# Fitting a helical minibinder to a bacterial rhodanese-like domain

A surface that mixes oily and charged groups poses a chemical problem: a binder must cover the hydrocarbon while giving a partner to any polar group it takes from water. Here the target is a bacterial rhodanese-like domain-containing protein, with aromatic, aliphatic and cysteine side chains lying among acids and bases. The binder has 93 residues. All structures and outcomes below come from computation, and none is measured.

Target sequence: MRTLAAVAMLTVVVSSAGARADAVKNAEPQSIQPAELAKFLRSPKNKKPLLIQVGFRVLYEQAHIPGSEYIGPASEDEALGRLRARVKALPRSTFIVLYCGCCPWSKCPNVKPAYAALRALGFKNVKVLRLADNFGADWVDKGYPVAKGR

Starting binder: QKKLFKKIFKLVKKGGFSSLEDIEEILKAMKKGKLSPEQLVNIIERALSKNPGAKELIKELKKMNKKQMKELYKFFKKELKKEIEKRKELLKQ

Each trial mutates the current lead, initially the starting binder, and is compared with it. Mutations are always in the binder.

## Trial 1: G16->Q, F17->I, K34->L, A47->H

K34 forms a salt bridge with target E76 and a hydrogen bond to the target S75 backbone. G16, F17 and A47 only graze the area around target V58 and Q62.

Predicted binding after these mutations is reduced, and they are dropped. The complex cannot be modelled reliably, so the cause is open, although leucine cannot make either of the lysine's polar bonds.

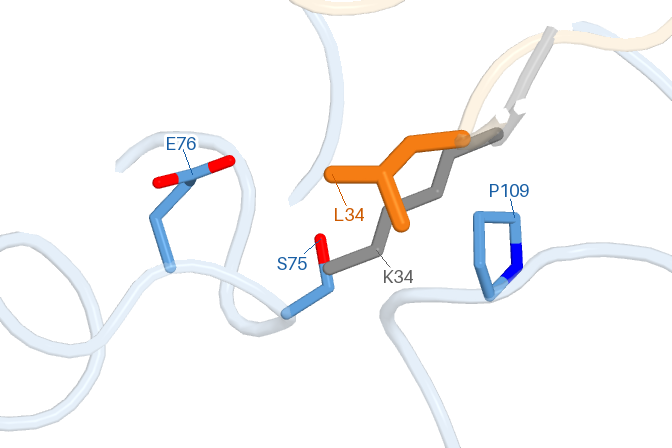
K34->L near target S75, E76 and P109, with the old side chain gray, the new one orange and target residues blue. Throughout, dashed lines are the polar contacts of just the one model drawn; the text counts only contacts that most of the models share.

## Trial 2: K28->H, K50->R

K28, in helix 2, pairs with target E76 and E78. Loop residue K50 hydrogen-bonds to the target Q62 backbone but sits near the like charge of target K148.

The mutant is classified as affinity-neutral in the prediction and is not kept. H28 still hydrogen-bonds to target E76, perhaps compensating for the lost salt bridges, while R50 leaves the like-charge pairing unresolved.

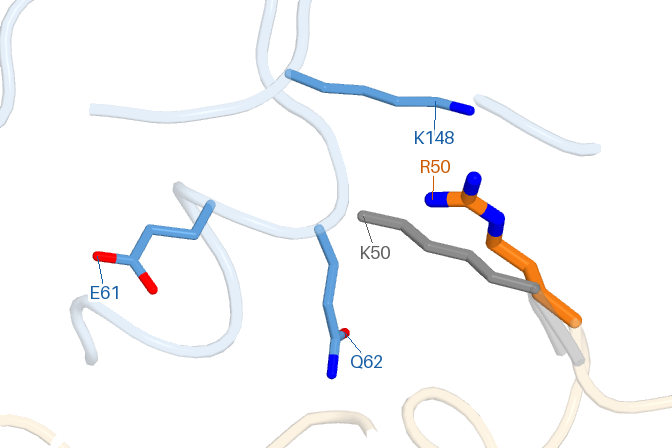
K50->R beside target E61, Q62 and K148.

## Trial 3: G15->A, S49->Q

Neither G15, in helix 1, nor S49, in helix 3, touches the target consistently.

Carrying both mutations, the binder is predicted to bind more strongly and becomes the current lead. The new residues make no lasting contact either, so the interface offers no explanation. Alanine and glutamine favor helices more than glycine and serine do, and may steady the fold.

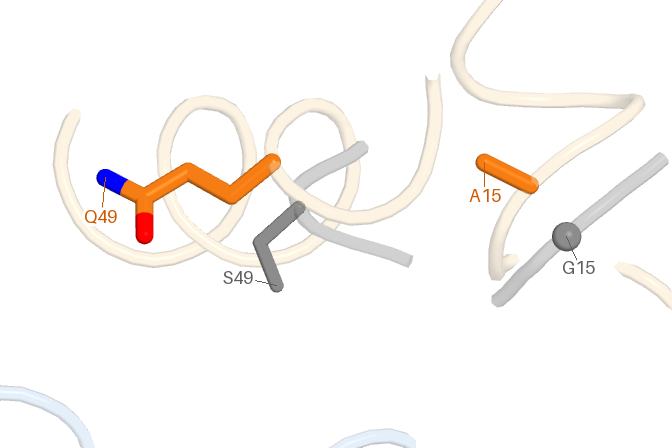
G15->A and S49->Q, with no target residue close enough to draw.

## Trial 4: K28->Y, K32->H

Both lysines reach from helix 2 to form salt bridges with target E76.

The predicted binding call is a loss, and the lysines stay. Y28 merely rests against target E76, and H32 loses contact. Since histidine is tolerated at 28 while K32 remains, removing both positive charges may be what costs binding.

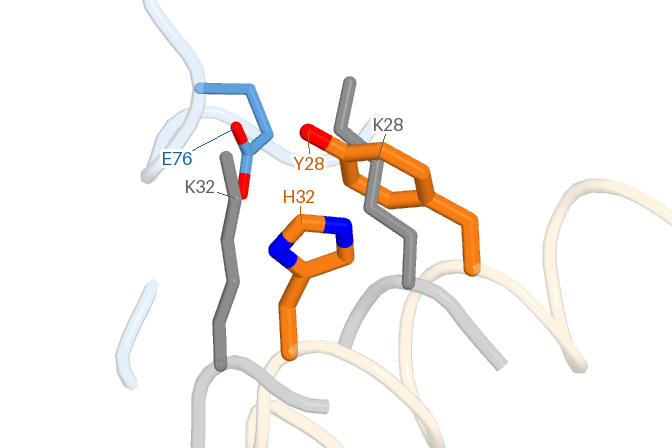
K28->Y and K32->H with target E76.

## Trial 5: F17->L, E25->N, A29->M, I43->L

E25, A29 and I43 all lie against target F56. E25 also touches target P73 and hydrogen-bonds to target Y70 and the R57 backbone, while I43 reaches target L59 and C102. F17 brushes target V58.

Predicted binding is greatly improved, and all four mutations enter the current lead. The binder shifts: M29 spreads across target F56, P73, E76 and P109, N25 keeps only the P73 contact, and L17 and L43 retain their predecessors' partners. Binder E21 now pairs with target R57 and R82, and binder D22 meets target F56. Methionine's long, flexible chain plausibly fills space that alanine leaves empty, but its contribution is not isolated.

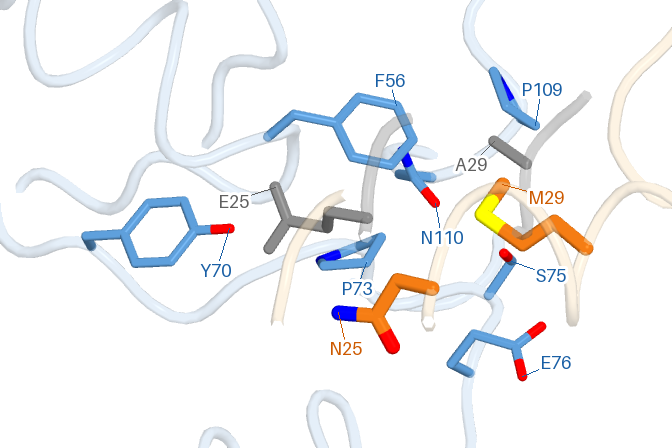
E25->N and A29->M among target F56, Y70, P73, E76 and P109.

## Trial 6: D22->I, Q49->N

D22, in helix 2, sits against target F56 and R57 and hydrogen-bonds to the backbone of target R57 and V58. Q49 skims target G136.

The prediction classes this mutant as strongly affinity-reducing, and it is discarded. No dependable binding geometry emerges. A short carboxylate is well suited to accepting backbone hydrogen bonds, which isoleucine cannot do, so position 22 is the likelier cause.

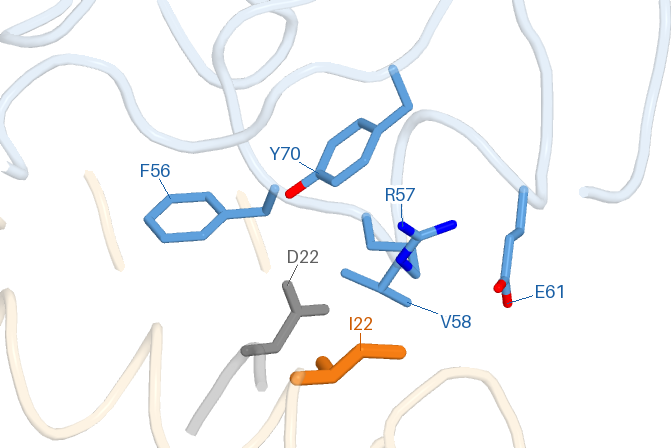
D22->I beside target F56, R57 and V58.

## Trial 7: A47->S, K50->Y

A47, in helix 3, hydrogen-bonds through its backbone to target Q62. K50 now makes only glancing contact with target D141.

With these mutations, the modelled interaction is stronger than that of the current lead, and both are kept. S47 preserves the backbone bond, Y50 lies against target Q62, and binder R46 and Q49 gain hydrogen bonds to that glutamine. The ring may help by offering a broader packing surface than lysine.

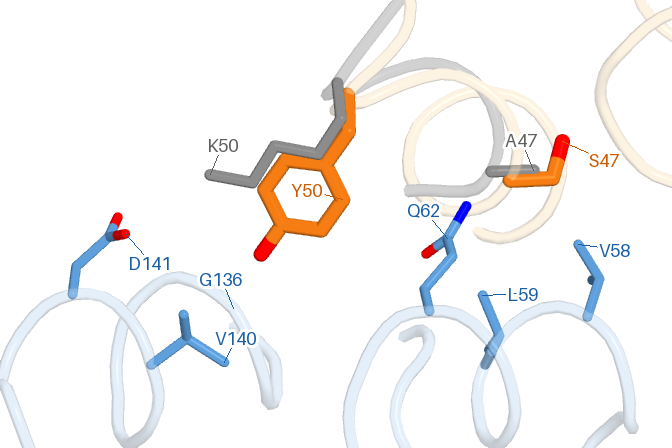
A47->S and K50->Y near target Q62, G136, V140 and D141.

## Trial 8: R46->L, S47->T

R46 lies against target C102 and N134, and both binder residues bond to target Q62 through their backbones.

The predicted call is no change, so the current lead stands. L46 and T47 reproduce these contacts, suggesting that arginine serves here mainly through its hydrocarbon stem.

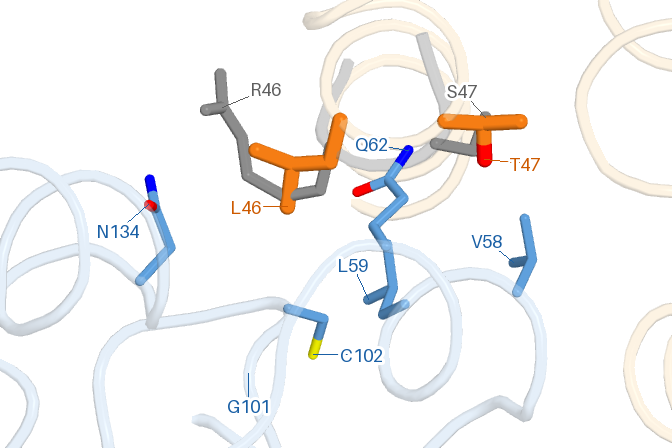
R46->L and S47->T near target Q62, C102 and N134.

## Trial 9: D22->A, E38->A

D22 holds the backbone of target R57 and V58, whereas E38, in helix 3, hardly reaches target K107.

Binding is predicted to be sharply reduced, and the pair is rejected. A22 loses the hydrogen bonds and only grazes target R57, and A38 has no persistent partner. With both a small and a bulky nonpolar replacement faring badly, the missing carboxylate at 22 is the probable common cause.

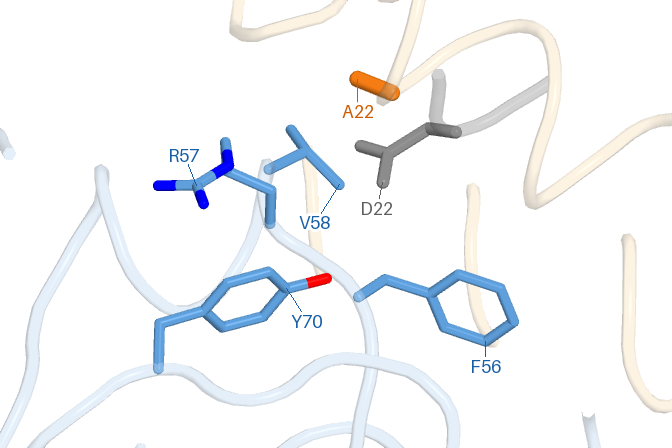
D22->A beside target F56, R57, V58 and Y70.

## Trial 10: K28->R, S47->I

K28 has by now drifted to the fringe of target E76 and E78. S47 contributes its backbone bond to target Q62.

This mutant is classified as affinity-enhancing in the prediction and becomes the current lead. R28 restores a salt bridge with target E76, and I47 adds packing against target V58 while keeping the backbone bond. Binder A15 also gains a backbone bond to target Q62. Either arginine's reach or isoleucine's nonpolar bulk could account for the gain.

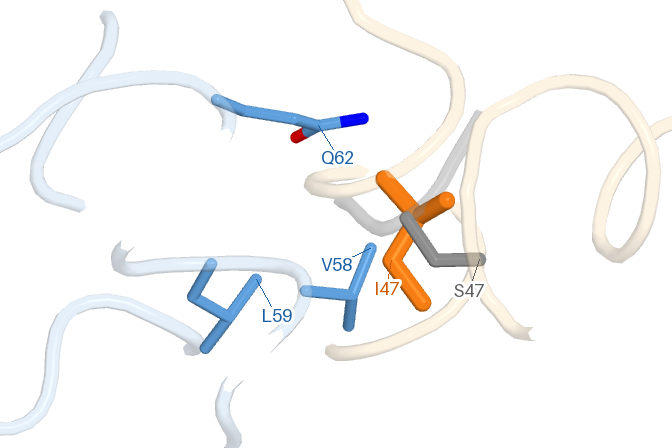
S47->I beside target V58, L59 and Q62.

## Trial 11: A15->V, I26->N

A15 bonds through its backbone to target Q62, and I26, in helix 2, rests on target F56.

Carrying these mutations, the binder has a much weaker predicted interaction, and neither is retained. V15 loses the hydrogen bond. N26 still touches target F56, but an amide is a poor substitute for hydrocarbon against that ring. Branched valine may also fit the helix badly, and the two effects cannot be separated.

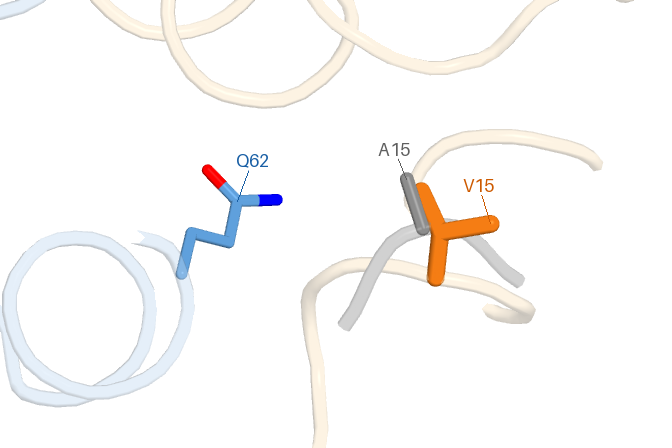
A15->V near target Q62.

## Trial 12: N42->L, L43->I

In helix 3, N42 touches target C103, and L43 nestles against target F56, L59 and C102.

The computed binding call is no change, and the current lead remains. L42 keeps the same partner, while I43 gives up target L59 but still covers F56 and C102, which appears sufficient.

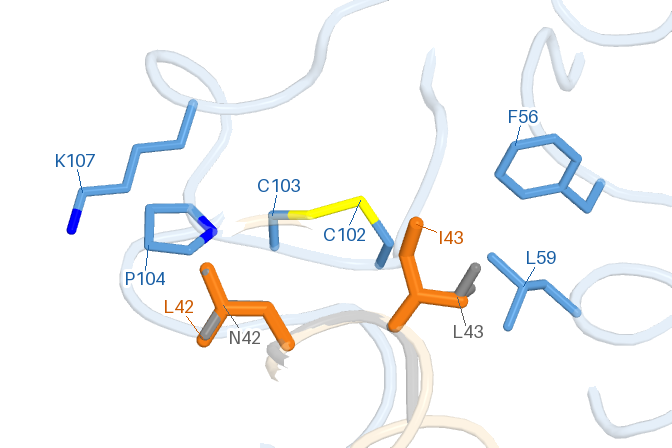
N42->L and L43->I among target F56, L59, C102 and C103.

## Trial 13: K34->I, L43->F, R46->H, I47->T

K34 bonds to target S75 and E76. L43, R46 and I47 together cover target F56, V58, L59 and C102, and R46 hydrogen-bonds to target Q62.

Predicted binding falls steeply, and the set is abandoned. I34 loses the polar bonds, H46 loses target L59 and Q62, and T47 leaves target V58. F43 picks up V58, though its ring may crowd the site. No single cause stands out, but a nonpolar residue at 34 again accompanies a loss.

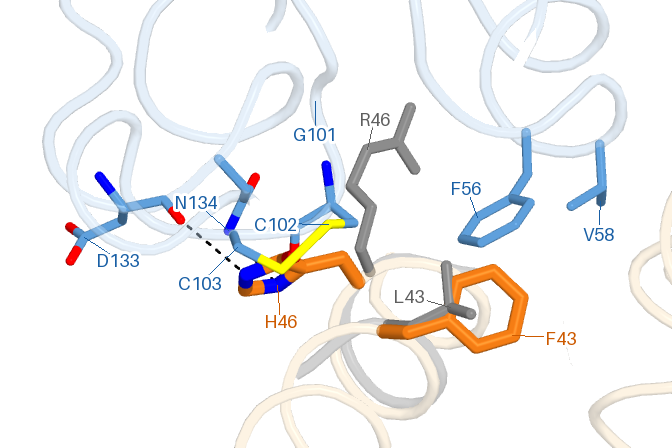
L43->F and R46->H near target F56, V58, C102 and N134.

## Trial 14: Q39->L, R46->T

Q39, in helix 3, hydrogen-bonds to the target K107 backbone. R46 contacts target L59, Q62, C102 and N134.

The mutant is predicted to be affinity-neutral and is set aside. L39 exchanges its hydrogen bond for packing on target C103, K107 and P109. T46 preserves the packing and bonds to target N134 and the C102 backbone instead of Q62. These look like even trades.

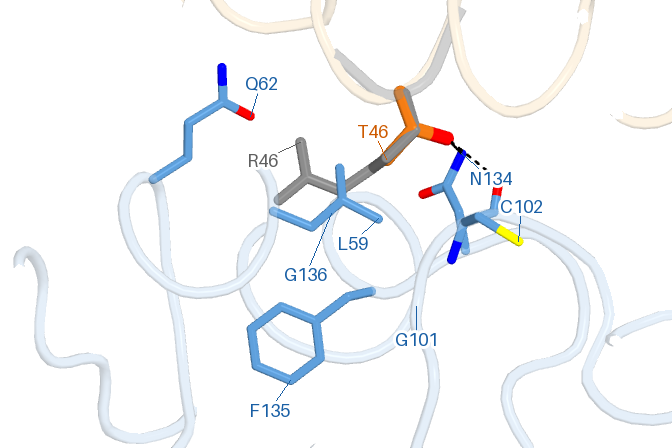
R46->T among target L59, Q62, C102 and N134.

## Trial 15: G16->L, L43->V

Loop residue G16 just skirts target V58, while L43 covers target F56, L59 and C102.

With both mutations, the predicted interaction roughly matches that of the current lead, which stays. L16 gains packing on target V58, V43 loses target L59, and binder A15 loses its hydrogen bond. Gains and losses may cancel.

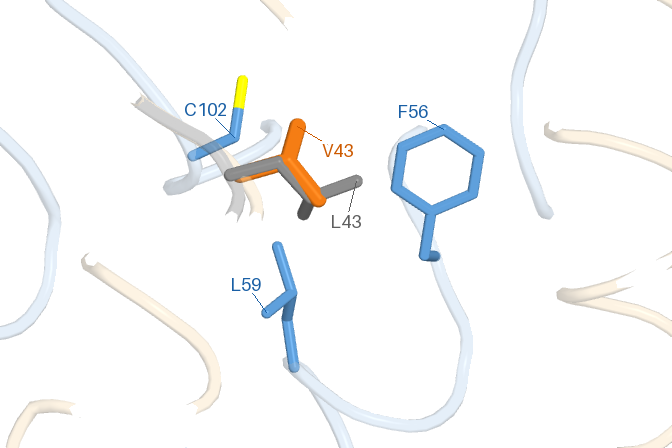
L43->V beside target F56, L59 and C102.

## Trial 16: G16->Y, E21->W

G16 lies at the edge of target V58. E21, in helix 2, forms salt bridges with target R57 and R82.

The predicted call is a large loss, and both mutations are dropped. Y16 leans on target V58, and W21 contacts target E78 and R82, but the salt bridges at 21 are gone. Binder D22 also loses target F56 and its bond to the R57 backbone. Because leucine is tolerated at 16, the missing charge and added bulk at 21 are the stronger suspects.

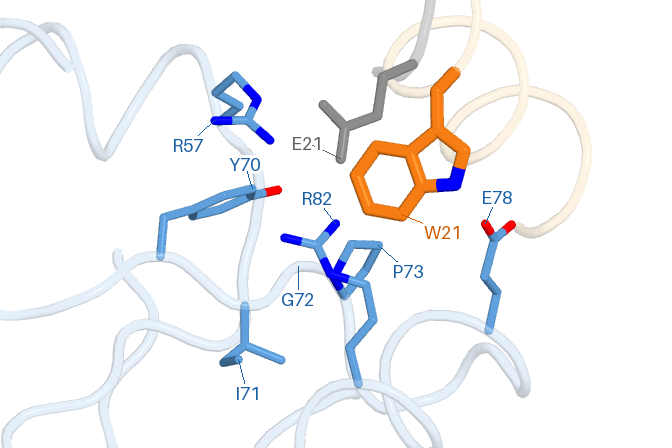
E21->W among target R57, Y70, E78 and R82.

## Trial 17: E21->D, D22->K, L43->A, R46->L

E21 pairs with target R57 and R82, and D22 grips the target backbone at R57 and V58. L43 and R46 share target L59 and C102.

Modelled binding is greatly reduced, leaving the current lead in place. The shorter D21 keeps only target R57, K22 exchanges its backbone bonds for a salt bridge with target E61, and A43 touches only target F56. L46 packs much as arginine does and is tolerated in trial 8, so the other three probably bear the cost.

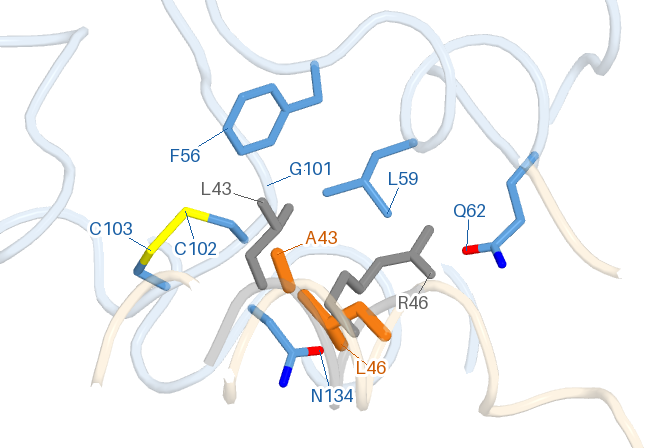
L43->A and R46->L near target F56, L59, C102 and N134.

## Trial 18: K88->R, L90->E

K88 and L90 lie in helix 5, with no regular target contact.

The predicted classification is affinity-neutral, and the mutations are not adopted. R88 and E90 also stay clear of the target, which probably explains the indifference.

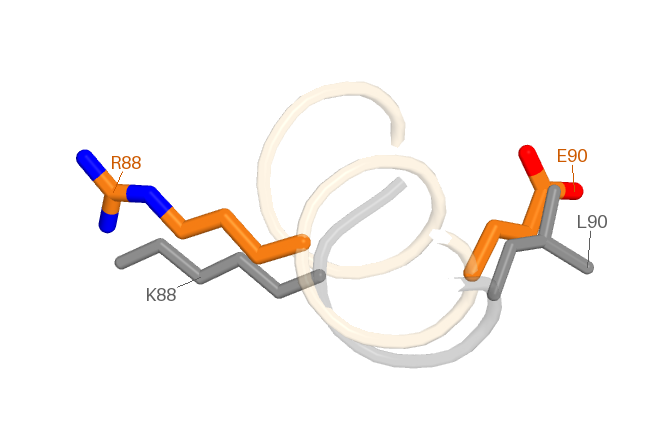
K88->R and L90->E, with no target residue near enough to draw.

## What the target asks of a binder

The best design is the lead from trial 10, which combines G15->A, F17->L, E25->N, K28->R, A29->M, I43->L, A47->I, S49->Q and K50->Y. It is predicted to bind far better than the starting binder, through a confidently modelled interface.

Final binder: QKKLFKKIFKLVKKAGLSSLEDIENILRMMKKGKLSPEQLVNLIERILQYNPGAKELIKELKKMNKKQMKELYKFFKKELKKEIEKRKELLKQ

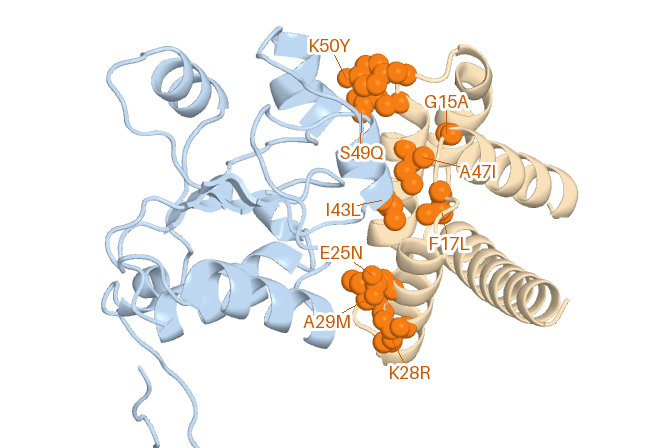
The final complex, with the target pale blue, the binder pale orange and side chains that differ from the start as orange spheres.

The predictions favor a nonpolar center around target F56, supplied by binder I26, M29 and a medium-sized aliphatic residue at 43. Binder I47 extends this cover to target V58, and Y50 ends up against target G136, V140 and D141. Around the center, they favor aspartate at binder 22 for the target R57 and V58 backbone, glutamate at 21 for target R57 and R82, and positive side chains at 28, 32 and 34 for target E76. Alanine suits binder 15, while 39, 42 and 46 accept some polar and nonpolar alternatives.

Mutations mostly arrive in groups, so individual assignments remain inferences. The predictions argue most consistently against replacing binder D22. They also disfavor stripping positive charge from around target E76, shortening or enlarging binder E21, making 26 polar, and placing alanine or an aromatic ring at 43.